# Fitting a minibinder to a poppy phosphotransfer protein

The surface covered by this binder is a largely helical face of a histidine-containing phosphotransfer protein from Papaver, where hydrophobic side chains lie among acidic and basic ones. The binder, 64 residues long, meets it with two helices and a short tail.

Target sequence: MQGTLIRQQYDELVRMRGVVGLDFIVNVLTTFCNDMDDIISKLETQHMMRHPYIRPKWIEKIKESSHYVGSDKVTEACNEYQKAKKQRKAAKCERALLQLRREFNHVKSEFLEIIELERKIIRIQLQGPDTPAESTGSSSPRQP

Starting binder: SKEERIRRIRESFRSVIDKLRDEIESIRRSGGSEEEVRAPRSGLRFVEAVQDLLIFNVEIDYED

The two are predicted to dock like this:
Amino acid sequence: MQGTLIRQQYDELVRMRGVVGLDFIVNVLTTFCNDMDDIISKLETQHMMRHPYIRPKWIEKIKESSHYVGSDKVTEACNEYQKAKKQRKAAKCERALLQLRREFNHVKSEFLEIIELERKIIRIQLQGPDTPAESTGSSSPRQP
Amino acid sequence: SKEERIRRIRESFRSVIDKLRDEIESIRRSGGSEEEVRAPRSGLRFVEAVQDLLIFNVEIDYED
């Protein structure tokens, strides 16, 4: 797992909780994961529908965004997709897309672990001082 | 509409972006070092990237 830049970014984001609010890390990481998933899903759909050459800006946006989380593996998959597309090698395009999905799912899995940790921290802080560390059981989801 | 969705996205990020920018200015006004600015600057860059990514998703929804 490529975690070096993610770890540094996480440490710096934690310092900003007091400035931007308790939910900051959960909200920004959740939004990033959902937005990336949306673009990757659209790219997968375009490929399955056999549409040709088109969307260089979609793959470029995925590459750009992968830099903010330090995922060399996502970047490499994007590069392989672009190379295979230029070479018109459909089987290699498909393999590169599968690799892209796989590598992004690894990034997403790491972010989900961070999100779960942050949700526990928020829950403890909202219970106030001197509250025992025991679990409070399942609570209702927050409104959107 | 595309424009309404983009407006809502910008509005939802405005408070956090403003707070991060204000924190950077406050640190600099107090004579803070570039090391003290690094965390809020890094947070600002990431939040702006997430906003930009979300707007990009809206724009491509309307391209066909």
């Amino acid at each position: 797992m490529q975690g070096t830049l993610i770890r540094q970014q996480y440490d710096e984001l934690v310092r900003m909780r007091g400035v931007v609010g308790l939910d900051f890390i959960v909200n920004v990481l959740t939004t990033f994961c959902n937005d990336m998933d949306d673009i990757i899903s659209k790219l997968e759909t375009q490929h399955m529908m056999r549409h040709p050459y088109i969307r260089p800006k979609w793959i470029e946006k995925i590459k750009e965004s992968s830099h903010y989380v330090g995922s060399d593996k996502v970047t490499e998959a994007c590069n392989e997709y672009q190379k295979a597309k230029k070479q018109r090698k459909a089987a290699k395009c498909e393999r590169a897309l599968l690799q892209l999905r796989r590598e992004f799912n690894h990034v997403k899995s790491e972010f989900l672990e961070i999100i779960e940790l942050e949700r526990k921290i928020i829950r403890i802080q909202l219970q106030g001082p001197d509250t025992p560390a025991e679990s409070t059981g399942s609570s209702s989801p927050r409104q959107p | 509409s595309k424009e309404e969705r983009i407006r809502r996205i910008r509005e939802s990020f405005r408070s956090v972006i403003d707070k991060l920018r204000d924190e950077i200015e406050s640190i600099r006004r107090s004579g803070g070092s570039e090391e003290e600015v690094r965390a809020p600057r890094s947070g600002l860059r990431f939040v702006e990237a997430v906003q930009d990514l979300l707007i990009f998703n809206v724009e491509i929804d309307y391209e066909d």

At the start, the binder's first helix rests on target M16, V19, V20 and F24. Its second helix runs from target Q9 and E12, across L13, V28 and F32, to I39, K42 and W58.

Every structure here is a prediction, and every outcome is drawn from those predictions, not from measurement. Each variant is made from the running best and compared with it. Edited positions always belong to the binder, and target residues are marked as such.

## Variant 1: positions 13 and 46

Changing F to L at position 13 and F to M at position 46 is disfavored by the calculation. On the second helix, F46 lies against target L13, V28, L29, F32 and Y68. Methionine reaches only target V28 and V69, and nearby V50 loses target V28 and F32. Position 13 has no steady contact either way, so the likelier cause is that a slender, flexible chain fills this hollow less well than a ring.

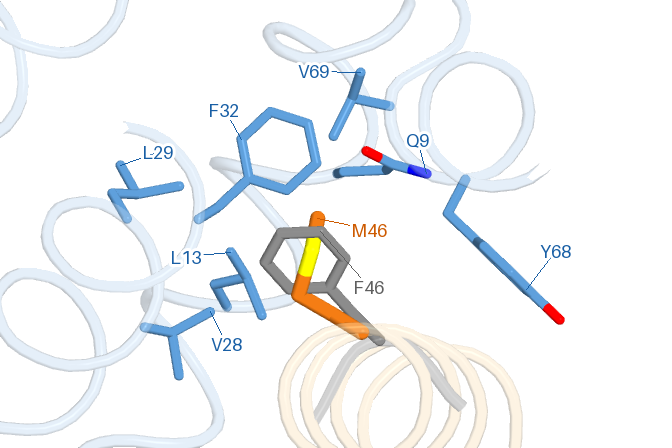
F to M at position 46, with the old side chain in gray, the new one in orange and target residues, including L13, V28 and F32, in blue. In every panel, a dashed line is a polar contact in that particular model; the text follows the consensus of the predictions, so the two can differ.

## Variant 2: positions 39 and 63

With A to L at position 39 and E to Q at position 63, the variant is disfavored. Early in the second helix, leucine meets the same target E12 and R15 as alanine, adding bulk without new partners. In the tail, neutral glutamine gives up the salt bridge to target K57 and only grazes target W58. F46 also loses target F32, and either loss could contribute.

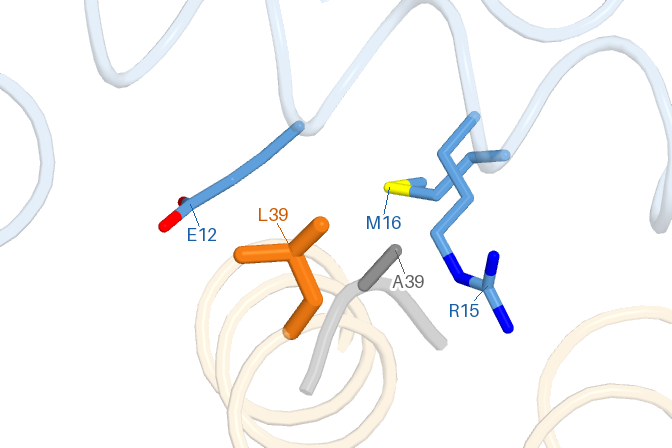
A to L at position 39, beside target E12, R15 and M16.

## Variant 3: positions 19 and 50

The edits are K to L at position 19 and V to Y at position 50, and the calculation strongly disfavors them. In the running best, K19 on the first helix leans on target V19 and V20, while V50 sits against target V28, T31 and F32. The variant cannot be placed reliably on the target. Tyrosine may be too large for valine's space, but there are no new contacts to confirm this.

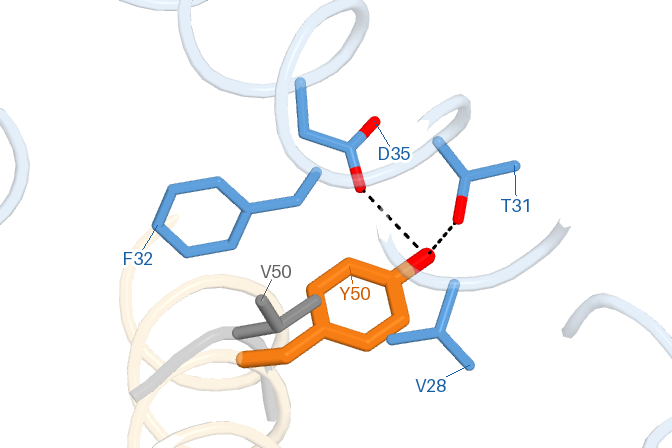
V to Y at position 50, with target V28, T31, F32 and D35.

## Variant 4: positions 16 and 56

Pairing V to I at position 16 with F to W at position 56 is disfavored by the calculation. Both larger side chains keep their partners: target V20 and F24 for position 16, and target I39, K57, W58 and K61 for position 56. The contacts do not explain the decline.

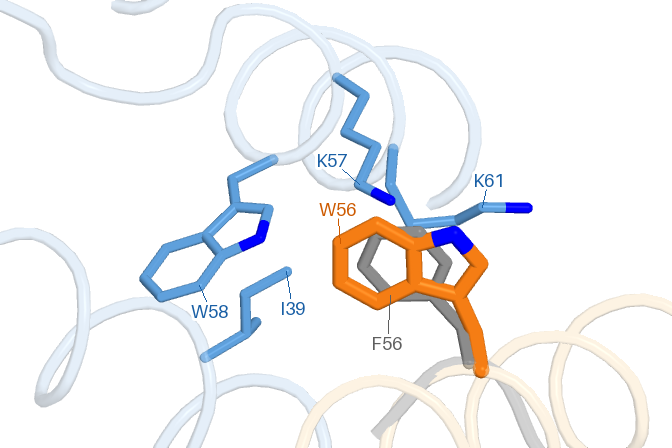
F to W at position 56, among target I39, K57, W58 and K61.

## Variant 5: positions 61 and 63

This variant carries D to Y at position 61 and E to N at position 63, and it is disfavored. D61, at the end of the second helix, forms a salt bridge with target K42, as E63 does with target K57. Neither neutral replacement holds a steady contact, which suggests that negative charge helps secure this end of the binder to a basic patch.

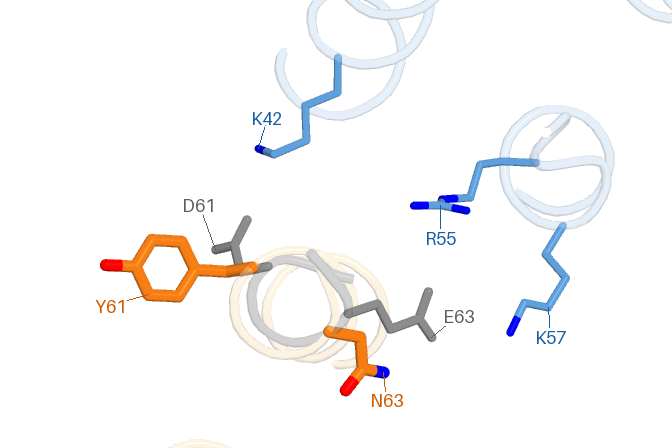
D to Y at position 61 and E to N at position 63, with target K42, R55 and K57.

## Variant 6: positions 16 and 53

After V to T at position 16 and L to M at position 53, the calculation is essentially indifferent. Threonine, similar in shape to valine, still touches target V20 and F24. Methionine keeps leucine's contacts with target F32, D35, M36 and I39, losing only target K61. These conservative edits appear tolerated, but they are not carried forward.

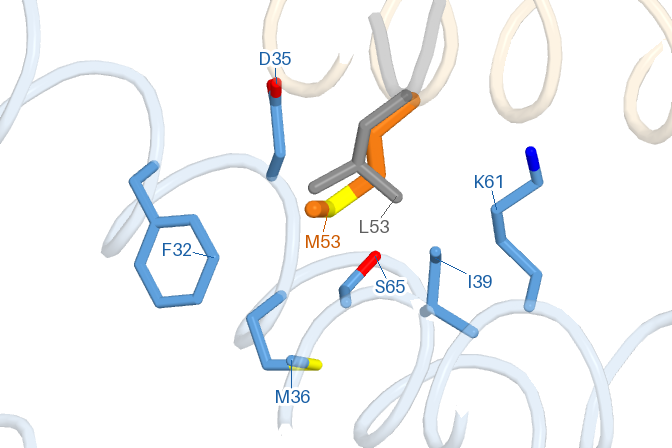
L to M at position 53, near target F32, D35, M36 and I39.

## Variant 7: positions 19, 52, 53 and 54

Four edits come together: K to D at position 19, D to Y at position 52, L to K at position 53 and L to H at position 54. The set is strongly disfavored, and no dependable bound arrangement emerges. It reverses a charge beside target V19 and V20, removes the acid paired with target K61, and alters a contact with target D35. It also puts lysine where leucine meets target F32, M36 and I39. Burying that charge is plausibly costly, though the effects cannot be separated.

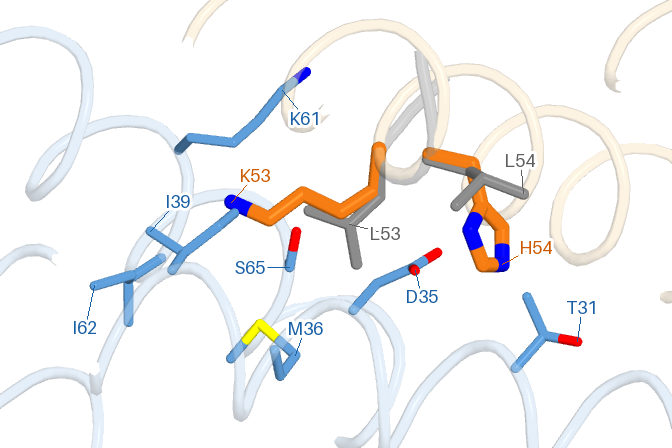
L to K at position 53 and L to H at position 54, laid onto the earlier design's pose near target D35, M36 and I39.

## Variant 8: positions 38 and 50

R to Y at position 38, combined with V to N at position 50, is disfavored by the calculation. Tyrosine still touches target E12 but cannot replace arginine's salt bridge to it. Asparagine hydrogen-bonds to the backbone of target V28 and keeps target F32 while losing target T31. That bond may not repay the cost of stripping water from an amide in a hydrophobic site.

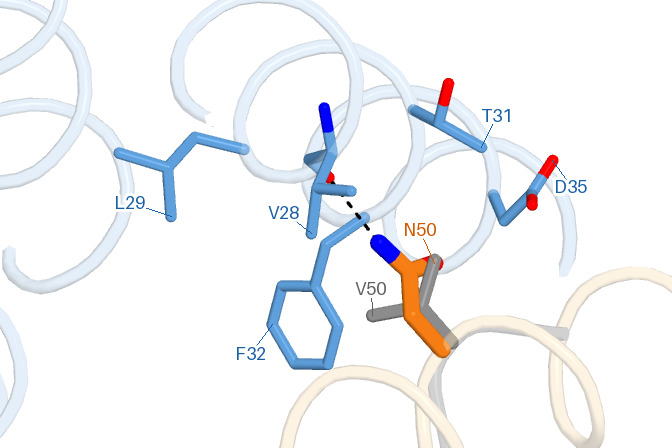
V to N at position 50, facing target V28, T31 and F32.

## Variant 9: positions 20 and 43

Changing L to I at position 20 and G to A at position 43 is favored by the calculation, and this variant becomes the running best. Isoleucine keeps target M16 and V20. Glycine only skims target L13, whereas alanine lightly brushes target E12, L13 and M16. Elsewhere, E23 gains target M16 and F46 gains target Q9. Alanine may steady the second helix and fill a small gap, but neither edit is tested alone.

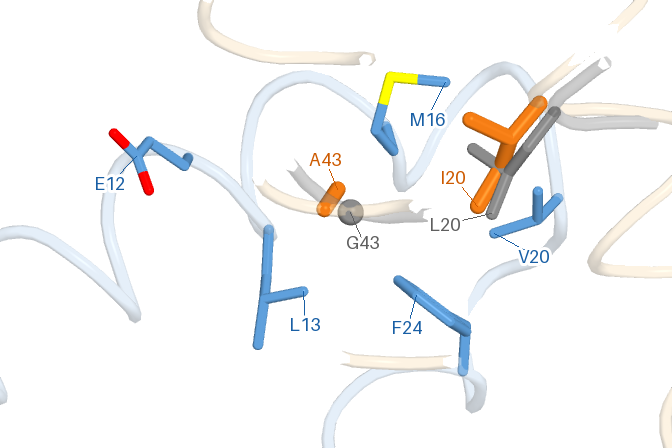
L to I at position 20 and G to A at position 43, with target L13, M16 and V20.

## Variant 10: positions 46 and 56

With F to Y at position 46 and F to L at position 56, the variant is favored and replaces the running best. Tyrosine keeps target Q9, L13, V28 and L29, trading target F32 and Y68 for V69. Leucine retains target I39, W58 and K61 but leaves target K57.

Contacts change along the helix as well. A43 settles on target M16, R45 reaches target Y68, and A49 gains a backbone hydrogen bond with target S65. In exchange, L53 loses target D35 and K61, and N57 loses its bond to the backbone of target D35. The pair may let the whole helix seat better.

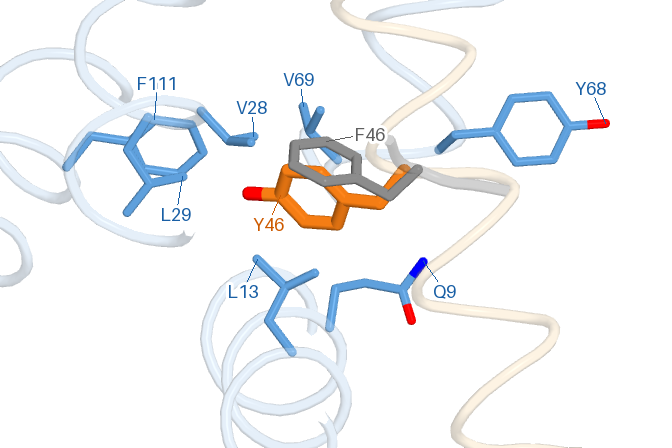
F to Y at position 46, among target Q9, L13, V28, L29 and V69.

## Variant 11: positions 23 and 56

The edits are E to R at position 23 and L to R at position 56, a pair the calculation heavily disfavors. Position 23, on the first helix, keeps target M16 but loses target V19. R56 abandons target I39, W58 and K61 for a salt bridge with target E64. The binder shifts, gaining some contacts while Y46 loses target V28 and R45 loses target Y68. The new charge pair seems a poor trade for leucine's packing.

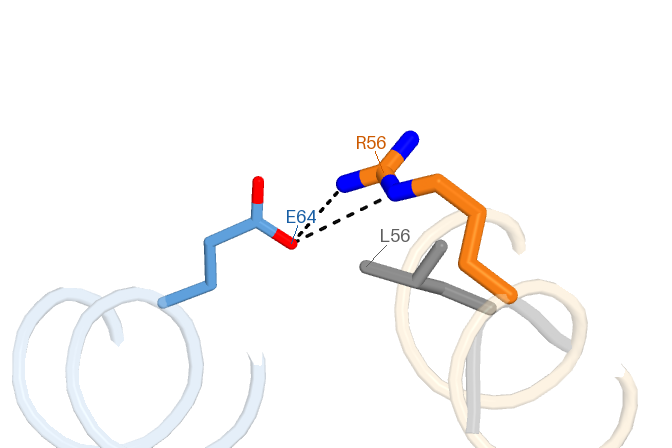
L to R at position 56 beside target E64, with the old binder laid onto the new pose.

## Variant 12: positions 43 and 50

Together, A to G at position 43 and V to T at position 50 are disfavored. Glycine reduces the packing on target M16 to a light touch. Threonine keeps target V28 and T31 but loses target F32, and Y46 slips off target V28. Both edits remove a methyl group from the interface, so thinner hydrophobic packing is a reasonable explanation.

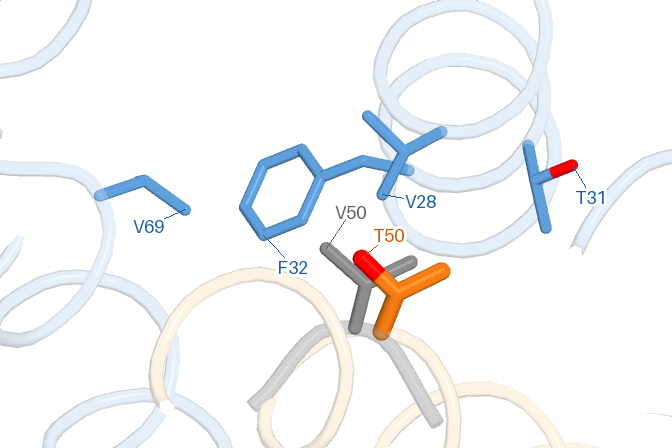
V to T at position 50, with target V28, T31, F32 and V69.

## Variant 13: positions 46 and 64

This variant has Y to W at position 46 and D to Y at position 64, and the calculation disfavors it. Tryptophan reaches target F111 but gives up target Q9. The terminal residue, previously without a steady partner, now rests on target Q46 and hydrogen-bonds to it. The contacts offer no clear cause, though the double ring may fit its hollow less comfortably.

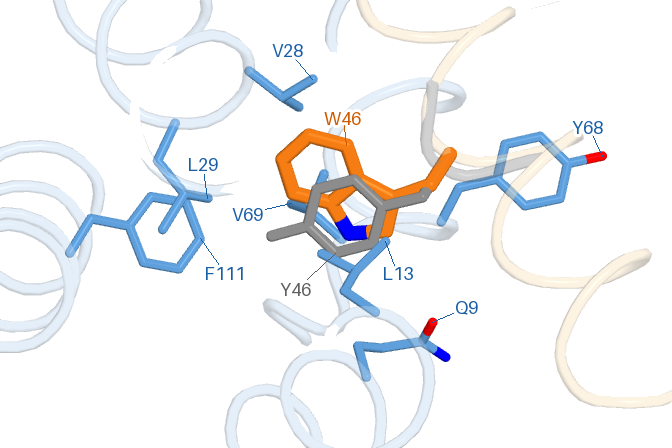
Y to W at position 46, among target Q9, L13, V69 and F111.

## Variant 14: positions 57 and 63

Combining N to Y at position 57 with E to L at position 63 is strongly disfavored. Late in the second helix, N57 hydrogen-bonds to target D35 and K42. Tyrosine stays on target I39 but bonds to target D38 instead. E63, which in the running best pairs with target R55 and touches target W58, becomes a leucine that merely rests against that arginine. Losing both polar links probably outweighs the new contacts.

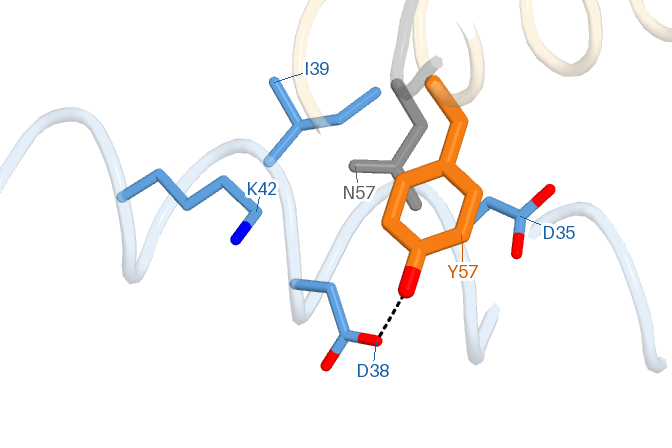
N to Y at position 57, near target D35, D38, I39 and K42.

## Variant 15: positions 49 and 61

A to L at position 49 and D to E at position 61 give a variant that is disfavored by a wide margin. Leucine touches target S65 and Y68 as alanine does, but the backbone hydrogen bond to that serine disappears, perhaps because the bulk holds the helix away. Glutamate keeps aspartate's charge yet loses the salt bridge to target K42, a reminder that charge pairing also depends on geometry.

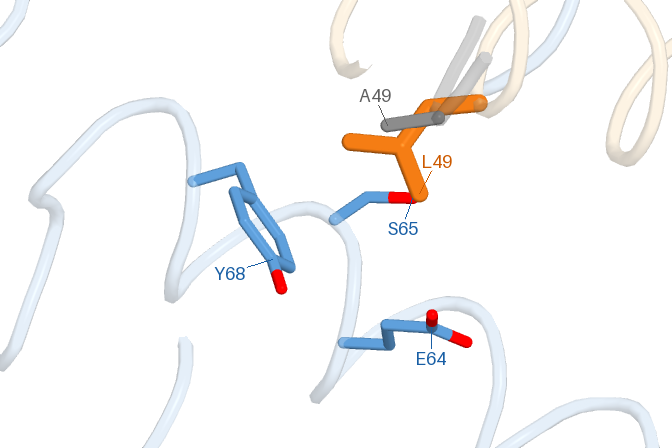
A to L at position 49, beside target E64, S65 and Y68.

## Variant 16: positions 54 and 60

With L to H at position 54 and I to K at position 60, the variant is neither clearly favored nor disfavored, so the running best stands. Histidine keeps target T31 and D35 and adds hydrogen bonding to the latter. Lysine keeps target I39, K42 and W58 and adds target D38. However, N57 and D61 lose their polar links to target K42, so gains and losses may cancel.

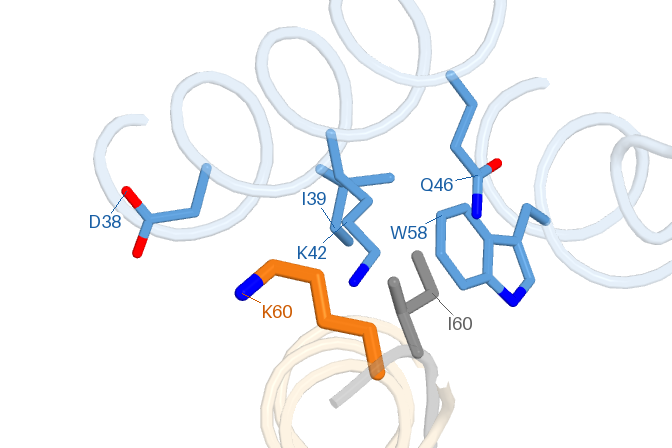
I to K at position 60, with target D38, I39, K42 and W58.

## Variant 17: positions 39, 53, 54 and 60

Four edits come together: A to S at position 39, L to I at position 53, L to A at position 54 and I to L at position 60. The calculation favors the set, and all are kept. Serine exchanges packing on target E12 and R15 for a hydrogen bond to that glutamate. I53 retains target F32, M36, I39 and S65 and adds target D35, while A54 largely withdraws from target T31 and D35. L60 keeps its predecessor's partners.

Elsewhere, F13 reaches target T31 and D52 forms a salt bridge with target K61, although E23 and A43 lose target M16. The benefit may lie in several small adjustments of fit.

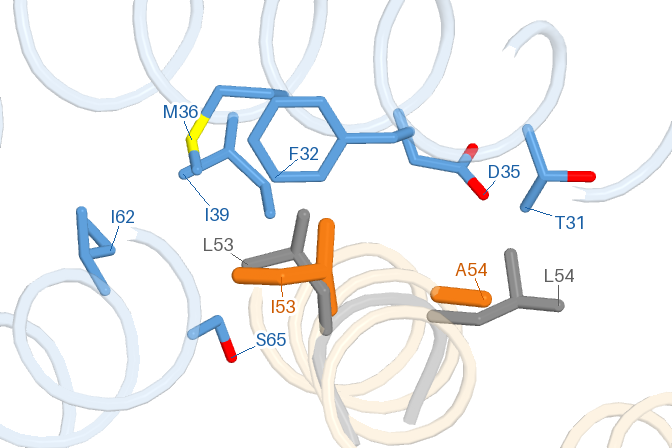
L to I at position 53 and L to A at position 54, near target T31, F32, D35 and I39.

## What this target wants from a binder

The overall best design is variant 17, which also inherits the edits of variants 9 and 10. The calculation strongly favors it over the start and predicts its interface with confidence.

Final binder: SKEERIRRIRESFRSVIDKIRDEIESIRRSGGSEEEVRSPRSALRYVEAVQDIAILNVELDYED

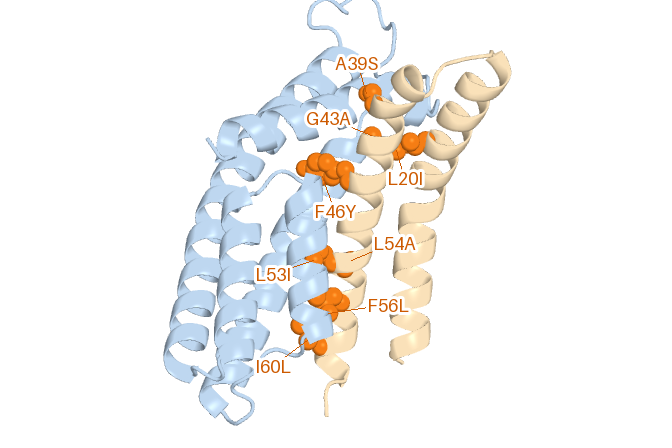
The whole final complex, with the target in pale blue, the binder in pale orange and side chains that differ from the start as orange spheres.

Because edits always come in groups, preferences at single positions remain inferences. The predictions favor a hydrophobic stripe along the second helix: tyrosine at 46 among target L13, V28, L29 and V69, valine at 50 against target F32, and medium aliphatic side chains at 53, 56 and 60 around target I39. On the first helix, V16 and I20 cover the patch around target V20. Alanine suits the close approaches at 43 and 49, while position 54 appears more permissive.

Around this core, the predictions favor well-matched polar groups: serine at 39 for target E12, asparagine at 57 for target D35 and K42, and acids at 52, 61 and 63 for target K61, K42 and R55, respectively. They disfavor designs with methionine or tryptophan at 46, added bulk at 49, a polar or large residue at 50, positive charge at 53 or 56, or a neutral residue at 63.